Scientist: The target is a phage protein, with this sequence: MKYFEFNKQEYWALVAAETLEKACEVYAEEVAYYSIEEVKEVGEPKEMHPIDAALMYERAVLKEGDDRKLSEIAKEFISLKNTTVLITSELA

The starting minibinder is: MITEEQIARARRLARAIARRDGAIVEVRKESPSTLVVTYEDPRLTLTMELEDGEIRGAEYEGDASPEEIEDIAEGLEALIRAALVPSQ

Predicted structure:
Amino acid sequence: MKYFEFNKQEYWALVAAETLEKACEVYAEEVAYYSIEEVKEVGEPKEMHPIDAALMYERAVLKEGDDRKLSEIAKEFISLKNTTVLITSELA
Amino acid sequence: MITEEQIARARRLARAIARRDGAIVEVRKESPSTLVVTYEDPRLTLTMELEDGEIRGAEYEGDASPEEIEDIAEGLEALIRAALVPSQ
């Protein structure tokens, strides 16, 4: 599983996907409701190292008052496949 | 062979786990191909063997209840596997 940061488009998002093309499909469908071509035209998402993505997810859930252990949050994080992980409102 | 970059990422992760969980987490390179992670409290030791940049095996043991150990061990293993992914 790879992790892609959409930081050039109108809405910031972190997406878990097997490929860059799949990540764009997920973003277009779940976040922006644009065509895949429109998502790609703005710019390619940046691939993020899995540990950076995991720690970003941990910080986001902590901010919402989630007091679970990081090991438990990790199980949730790795279960996210070909889907949106975070959006701007979750990042802060 | 386990690289210094991989060790550094694993240790960065260990510090995050320690802070969040209120635990003591240590990472050491036991050999060029073996990474050992200890987690306390409860005591849990994760031993991971790497070969050709791939994880060939992962074993853990600990003192906590089976239910508690299983949850922590699974999460810890998942995070350490992520830390061992090569940078692009």

The structures and binding outcomes here are all computer predictions, not measurements.

Does binding go down after the binder mutation A16V?

Colleague: No, predicted binding stays about level. Alanine or valine, this position in the binder's first helix only grazes target L55 and L70. Some contacts shift elsewhere, with no net benefit. The starting design remains the template, the best design so far, on which each variant is built.

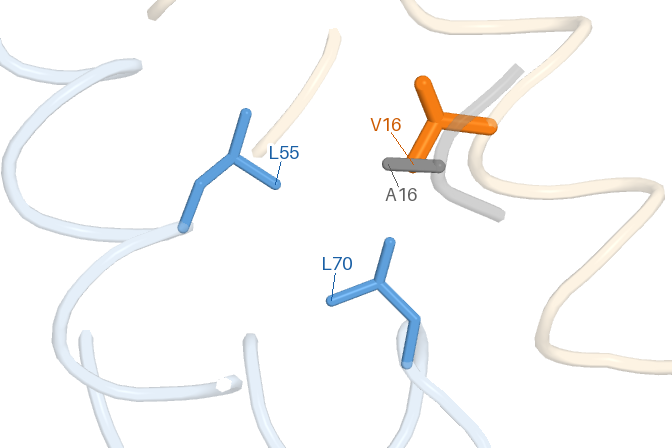
A16V near target L55 and L70, with the old side chain gray, the new one orange and target residues blue. In every panel, a dashed line is a polar contact in that particular model; only those that persist from model to model count as bonds in the text.

Scientist: What do R20K, A78K, V85I and S87N together do to the interaction?

Colleague: They are predicted to loosen it greatly. In the template, binder R20 makes a salt bridge with target E58, hydrogen bonds to the target backbone and lies against L62 and L70. Binder A78 meets target I78, V85 meets target H49 and P50, and S87 is peripheral. The variant has no reliable placement, and no single mutation can be blamed.

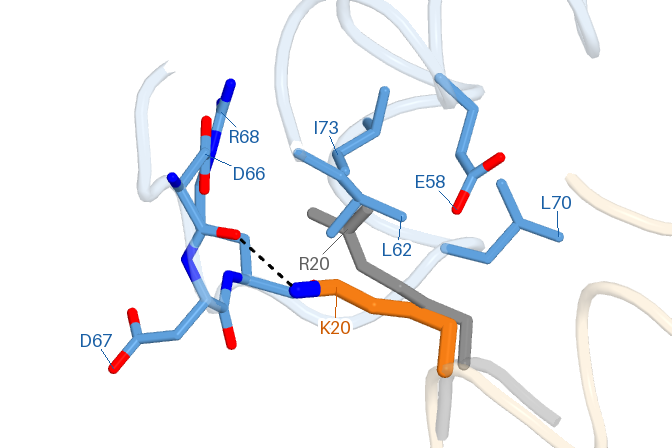
R20K, with target residues including E58, L62 and L70.

Scientist: What should I expect for target engagement from R9S, R20A, A82V and V85T?

Colleague: Weaker engagement is predicted. Shortening both arginines plausibly sacrifices binder R9's contacts with target H49 and I51, along with the R20 network. The other mutations alter residues resting on target P50. The modelled pose is too uncertain to show what replaces these contacts.

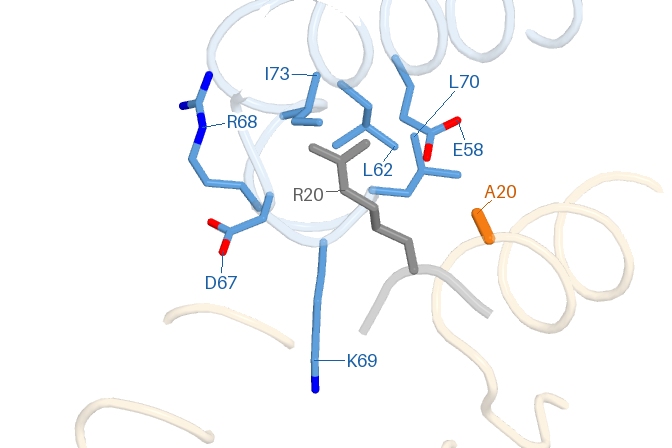
R20A, with target residues including E58, L62 and R68.

Scientist: How does the variant with R9K, A16G, G75Y and A83L stack up against the template?

Colleague: Far behind in predicted binding, with no trustworthy pose. Binder G75, in the second helix, lies near target S71, A74 and K75, where a tyrosine may not fit. Glycine at 16 could also destabilize the first helix, but neither effect is isolated.

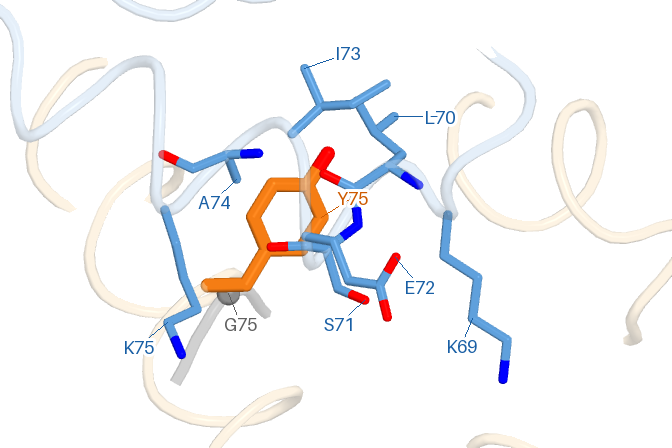
G75Y, with the variant laid onto the earlier design's pose, beside target K69 through K75.

Scientist: Does R20K alone improve affinity?

Colleague: No, predicted affinity drops, though less than in the earlier combination, and the placement is again uncertain. Lysine keeps the positive charge, so charge alone seems insufficient. It may be unable to reproduce the hydrogen bonds that arginine's broad, flat end makes to the backbone of target E58, D66 and R68.

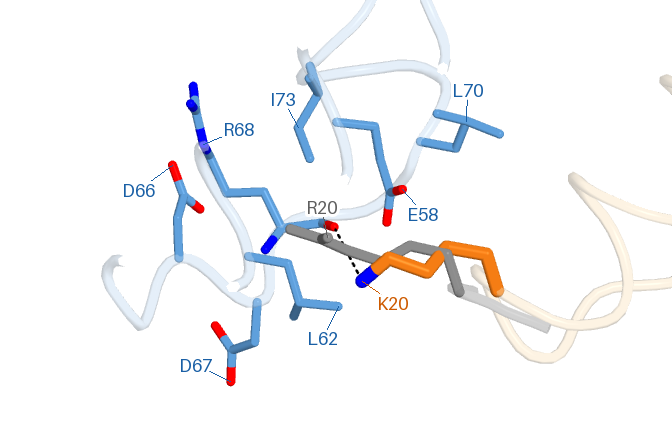
R20K, with target residues including E58, D66 and R68.

Scientist: Where does T34I stand relative to the template?

Colleague: About level in modelled binding. Position 34 is on the binder's second strand, and neither side chain keeps contact with the target. The starting design is still the template.

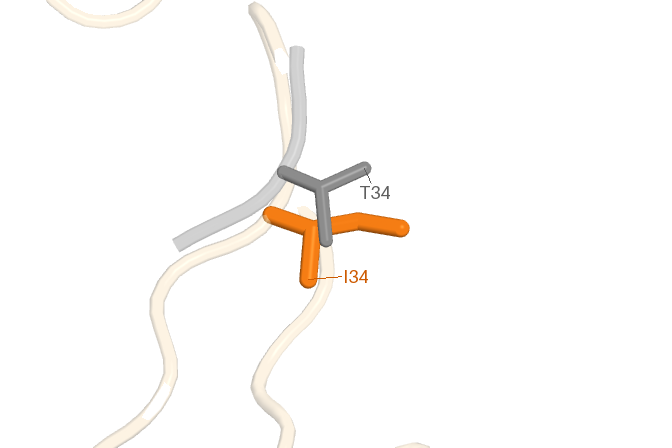
T34I, with no target residue close enough to draw.

Scientist: Does binding go down with R20H, S33D, A78I and A82L?

Colleague: No, predicted binding rises greatly, and this becomes the template. In the second helix, binder A78 reached only target I78, whereas isoleucine also meets target A74 and K75. Leucine at 82 extends from target P50 to I51 and F77. Binder H20 gives up arginine's salt bridge, but hydrogen bonds to target E58 and the R68 backbone while nestling against L62, K69 and L70. Binder loop position 33 makes no lasting contact either way. Fuller hydrophobic packing is a plausible explanation, though the credit belongs to the set.

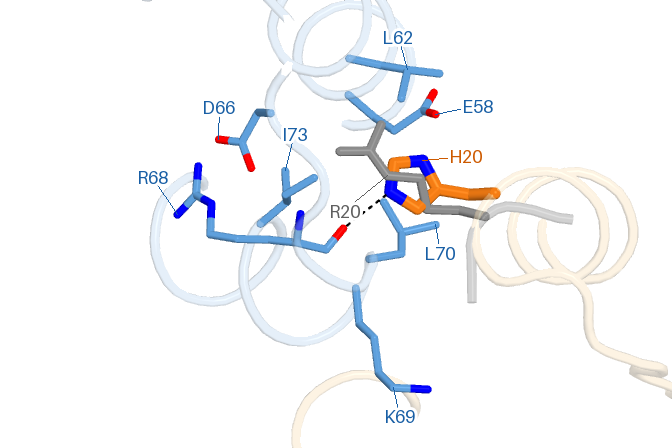
R20H, with target residues including E58, L62, K69 and L70.

Scientist: What do A16S, H20R, I78A and V85E do to the interaction?

Colleague: They loosen it in the prediction, so the template stays. Binder positions 16 and 78 now only brush target L55 and I78, respectively. Binder E85 keeps the backbone hydrogen bond to target H49 but loses valine's contact with P50. The restored arginine regains its salt bridge to target E58, which apparently cannot make up for the lost packing.

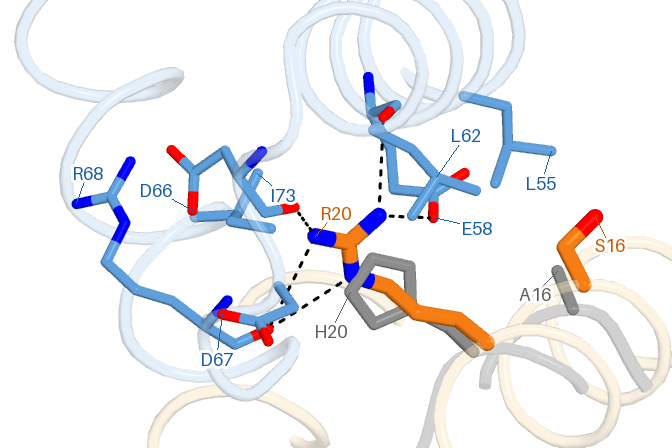
H20R and A16S, with target residues including L55, E58 and L62.

Scientist: What is the likely consequence of I69L for engagement?

Colleague: Essentially no change is expected. Although position 69 belongs to the binder's second helix, neither isoleucine nor leucine steadily touches the target. The mutation is not kept.

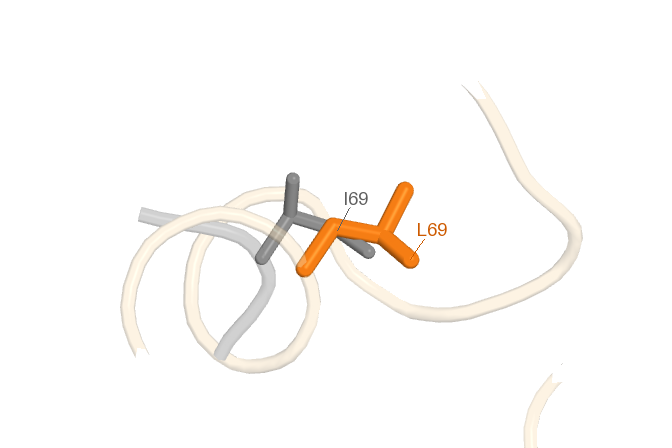
I69L, with no target residue near enough to show.

Scientist: How does V85A compare with the template?

Colleague: Roughly level in computed binding. This binder loop residue hydrogen bonds to target H49 through its backbone, which alanine does too, and the smaller side chain still reaches target P50. The template keeps valine.

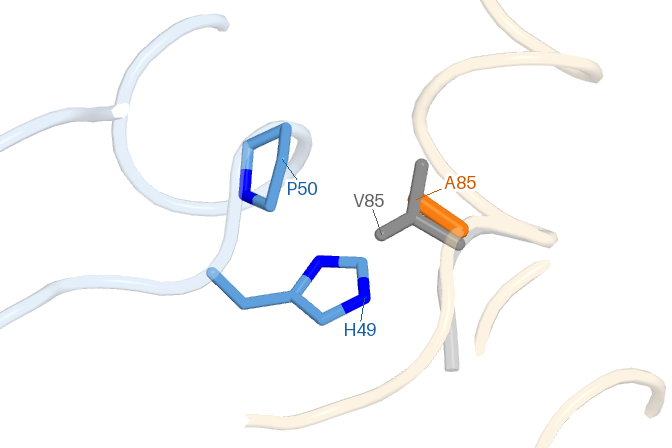
V85A beside target H49 and P50.

Scientist: Does I17Y improve affinity?

Colleague: Yes, predicted affinity improves, and Y17 joins the template. Isoleucine at this first-helix position rested only on target L70. Tyrosine spans target A54, E58, L70, I73 and A74, and hydrogen bonds to the A54 backbone. Binder L13 also gains contact with target A54 and L55, while binder H20 picks up target V61 and lets go of R68 and L70. A large ring with a polar tip seems to suit this mostly nonpolar site.

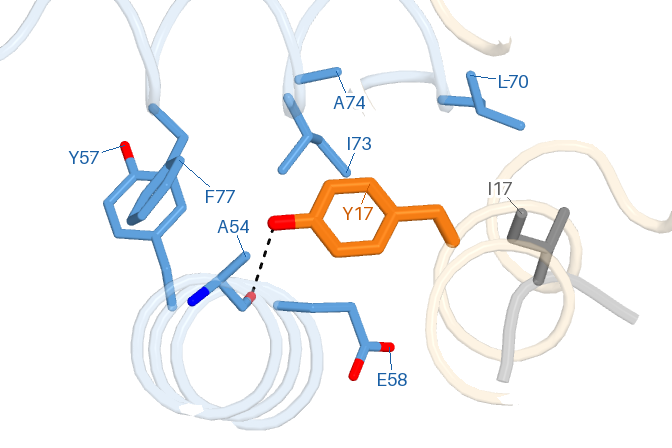
I17Y, with target residues including A54, E58, L70 and I73.

Scientist: Where does the binder mutation I78R stand against that template?

Colleague: Far behind in predicted binding. Arginine still lies against target K75 and I78, but loses A74 and brings a positive charge close to that of K75. Repulsion and poorer hydrophobic fit are likely causes. Binder L13 also leaves target A54 and L55, and binder Y17 loses its hydrogen bond.

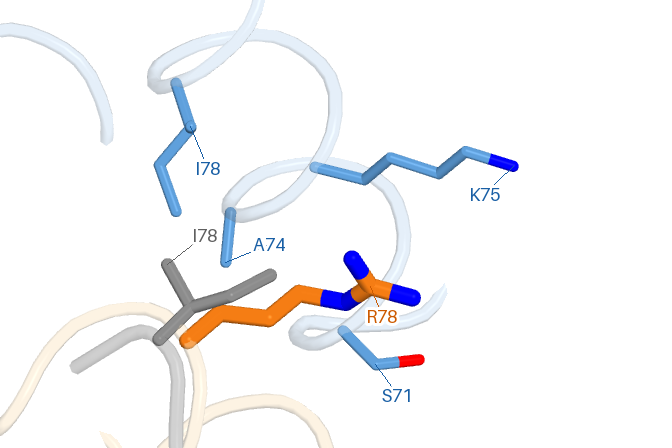
I78R beside target S71, A74, K75 and I78.

Scientist: Does binding fall after Y39R?

Colleague: No, it is predicted to hold about level, and the template is unchanged. On the binder's second strand, tyrosine only skims target L70, and arginine has no stable contact. Binder R19 gains contact with target L62 and the like-charged R59. The same L13 contacts and Y17 hydrogen bond disappear as with I78R, so those losses alone may not explain that drop.

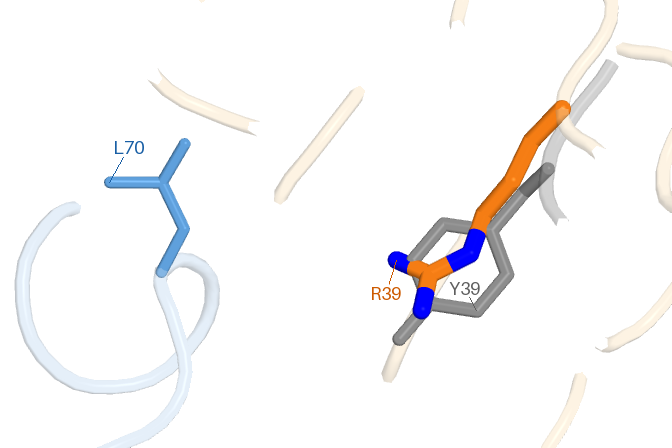
Y39R near target L70.

Scientist: What does Y17H do to the interaction?

Colleague: It loosens the modelled interaction greatly. Histidine touches and hydrogen bonds to target E58, but gives up tyrosine's contacts with target A54, L70, I73 and A74. Binder H20 also loses its own hydrogen bond to E58. The smaller, more polar ring probably leaves the site underfilled, and Y17 stays.

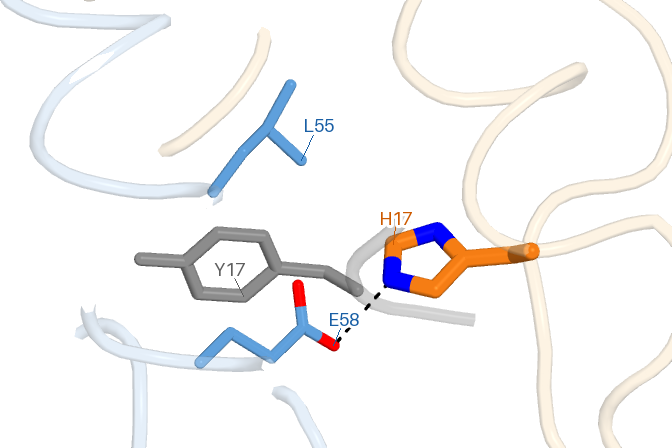
Y17H, with the old binder laid onto the new pose, near target L55 and E58.

Scientist: What would H20R by itself mean for engagement?

Colleague: Much weaker engagement is predicted. Binder H20 hydrogen bonds to target E58 and fits among V61, L62, K69 and I73, whereas arginine retains only L62. Arginine had a rich network in earlier designs with I17, so its fit seems to depend on its neighbours, perhaps because Y17 now occupies nearby space. Histidine stays.

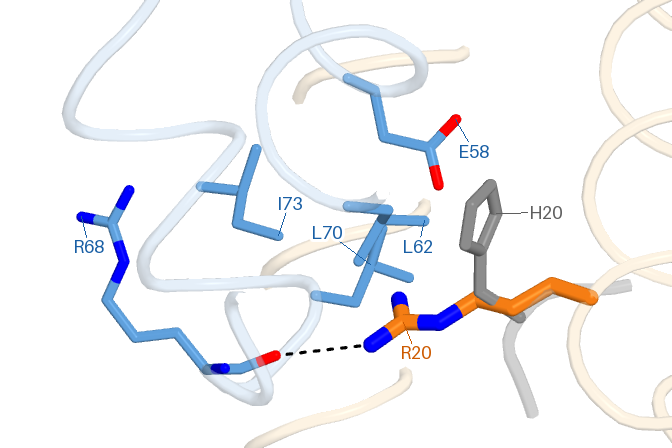
H20R, with the old binder laid onto the new pose, near target residues including E58, L62 and I73.

Scientist: How does L13M stack up against the template?

Colleague: Far behind in predicted binding. Leucine in the first helix covers target I51, A54 and L55, while methionine keeps only I51. Binder Y17 also loses both its packing and its hydrogen bond at target A54. Branched leucine may fit better than flexible methionine, but Y39R tolerates similar losses, so the contacts do not fully explain the size of the drop.

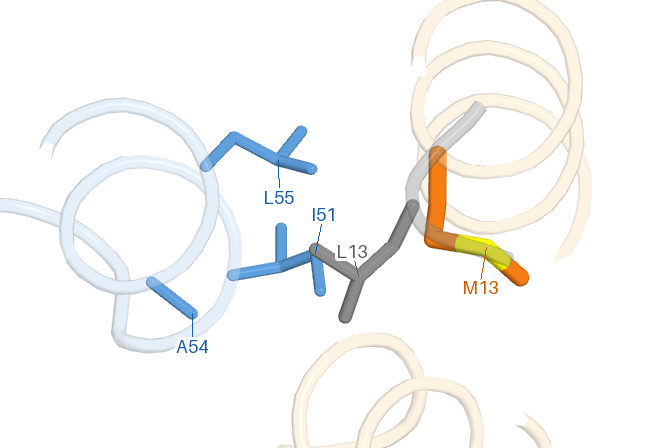
L13M beside target I51, A54 and L55.

Scientist: Which design is best overall?

Colleague: The one carrying I17Y, R20H, S33D, A78I and A82L. It has a confidently modelled interface and is predicted to bind far better than the start: MITEEQIARARRLARAYARHDGAIVEVRKESPDTLVVTYEDPRLTLTMELEDGEIRGAEYEGDASPEEIEDIAEGLEILIRLALVPSQ

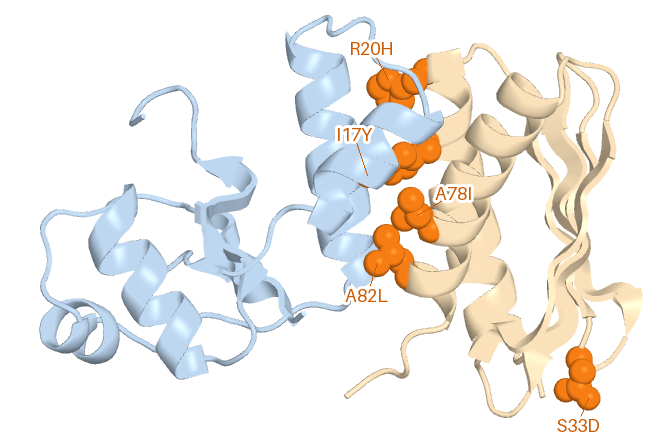
The whole final complex, with the target pale blue, the binder pale orange and side chains that differ from the start as orange spheres.

Scientist: What does this target want from a binder?

Colleague: The predictions favor two helices with well-fitted nonpolar side chains, supported by polar contacts. On the first, they favor leucine at 13 against target I51, A54 and L55, tyrosine at 17 reaching from target A54 to L70, and, alongside that tyrosine, histidine at 20 bonding to target E58. On the second, they favor isoleucine at 78 against target A74, K75 and I78, and leucine at 82 against target P50 and F77, though that leucine's contribution is never isolated.

The modelled interface also retains binder R9 against target H49, salt bridges from binder R12 to target D52 and from binder D71 and E74 to target K75, and binder L79 against target L70 and A74.

The predictions argue against positive charge at 78, methionine at 13, histidine at 17, and arginine at 20 once Y17 is present. Lysine at 20 also fares poorly in the starting design, and bulk at 75 is suspect, though only from a combined variant. The single mutations at binder positions 16, 34, 39, 69 and 85 make little predicted difference.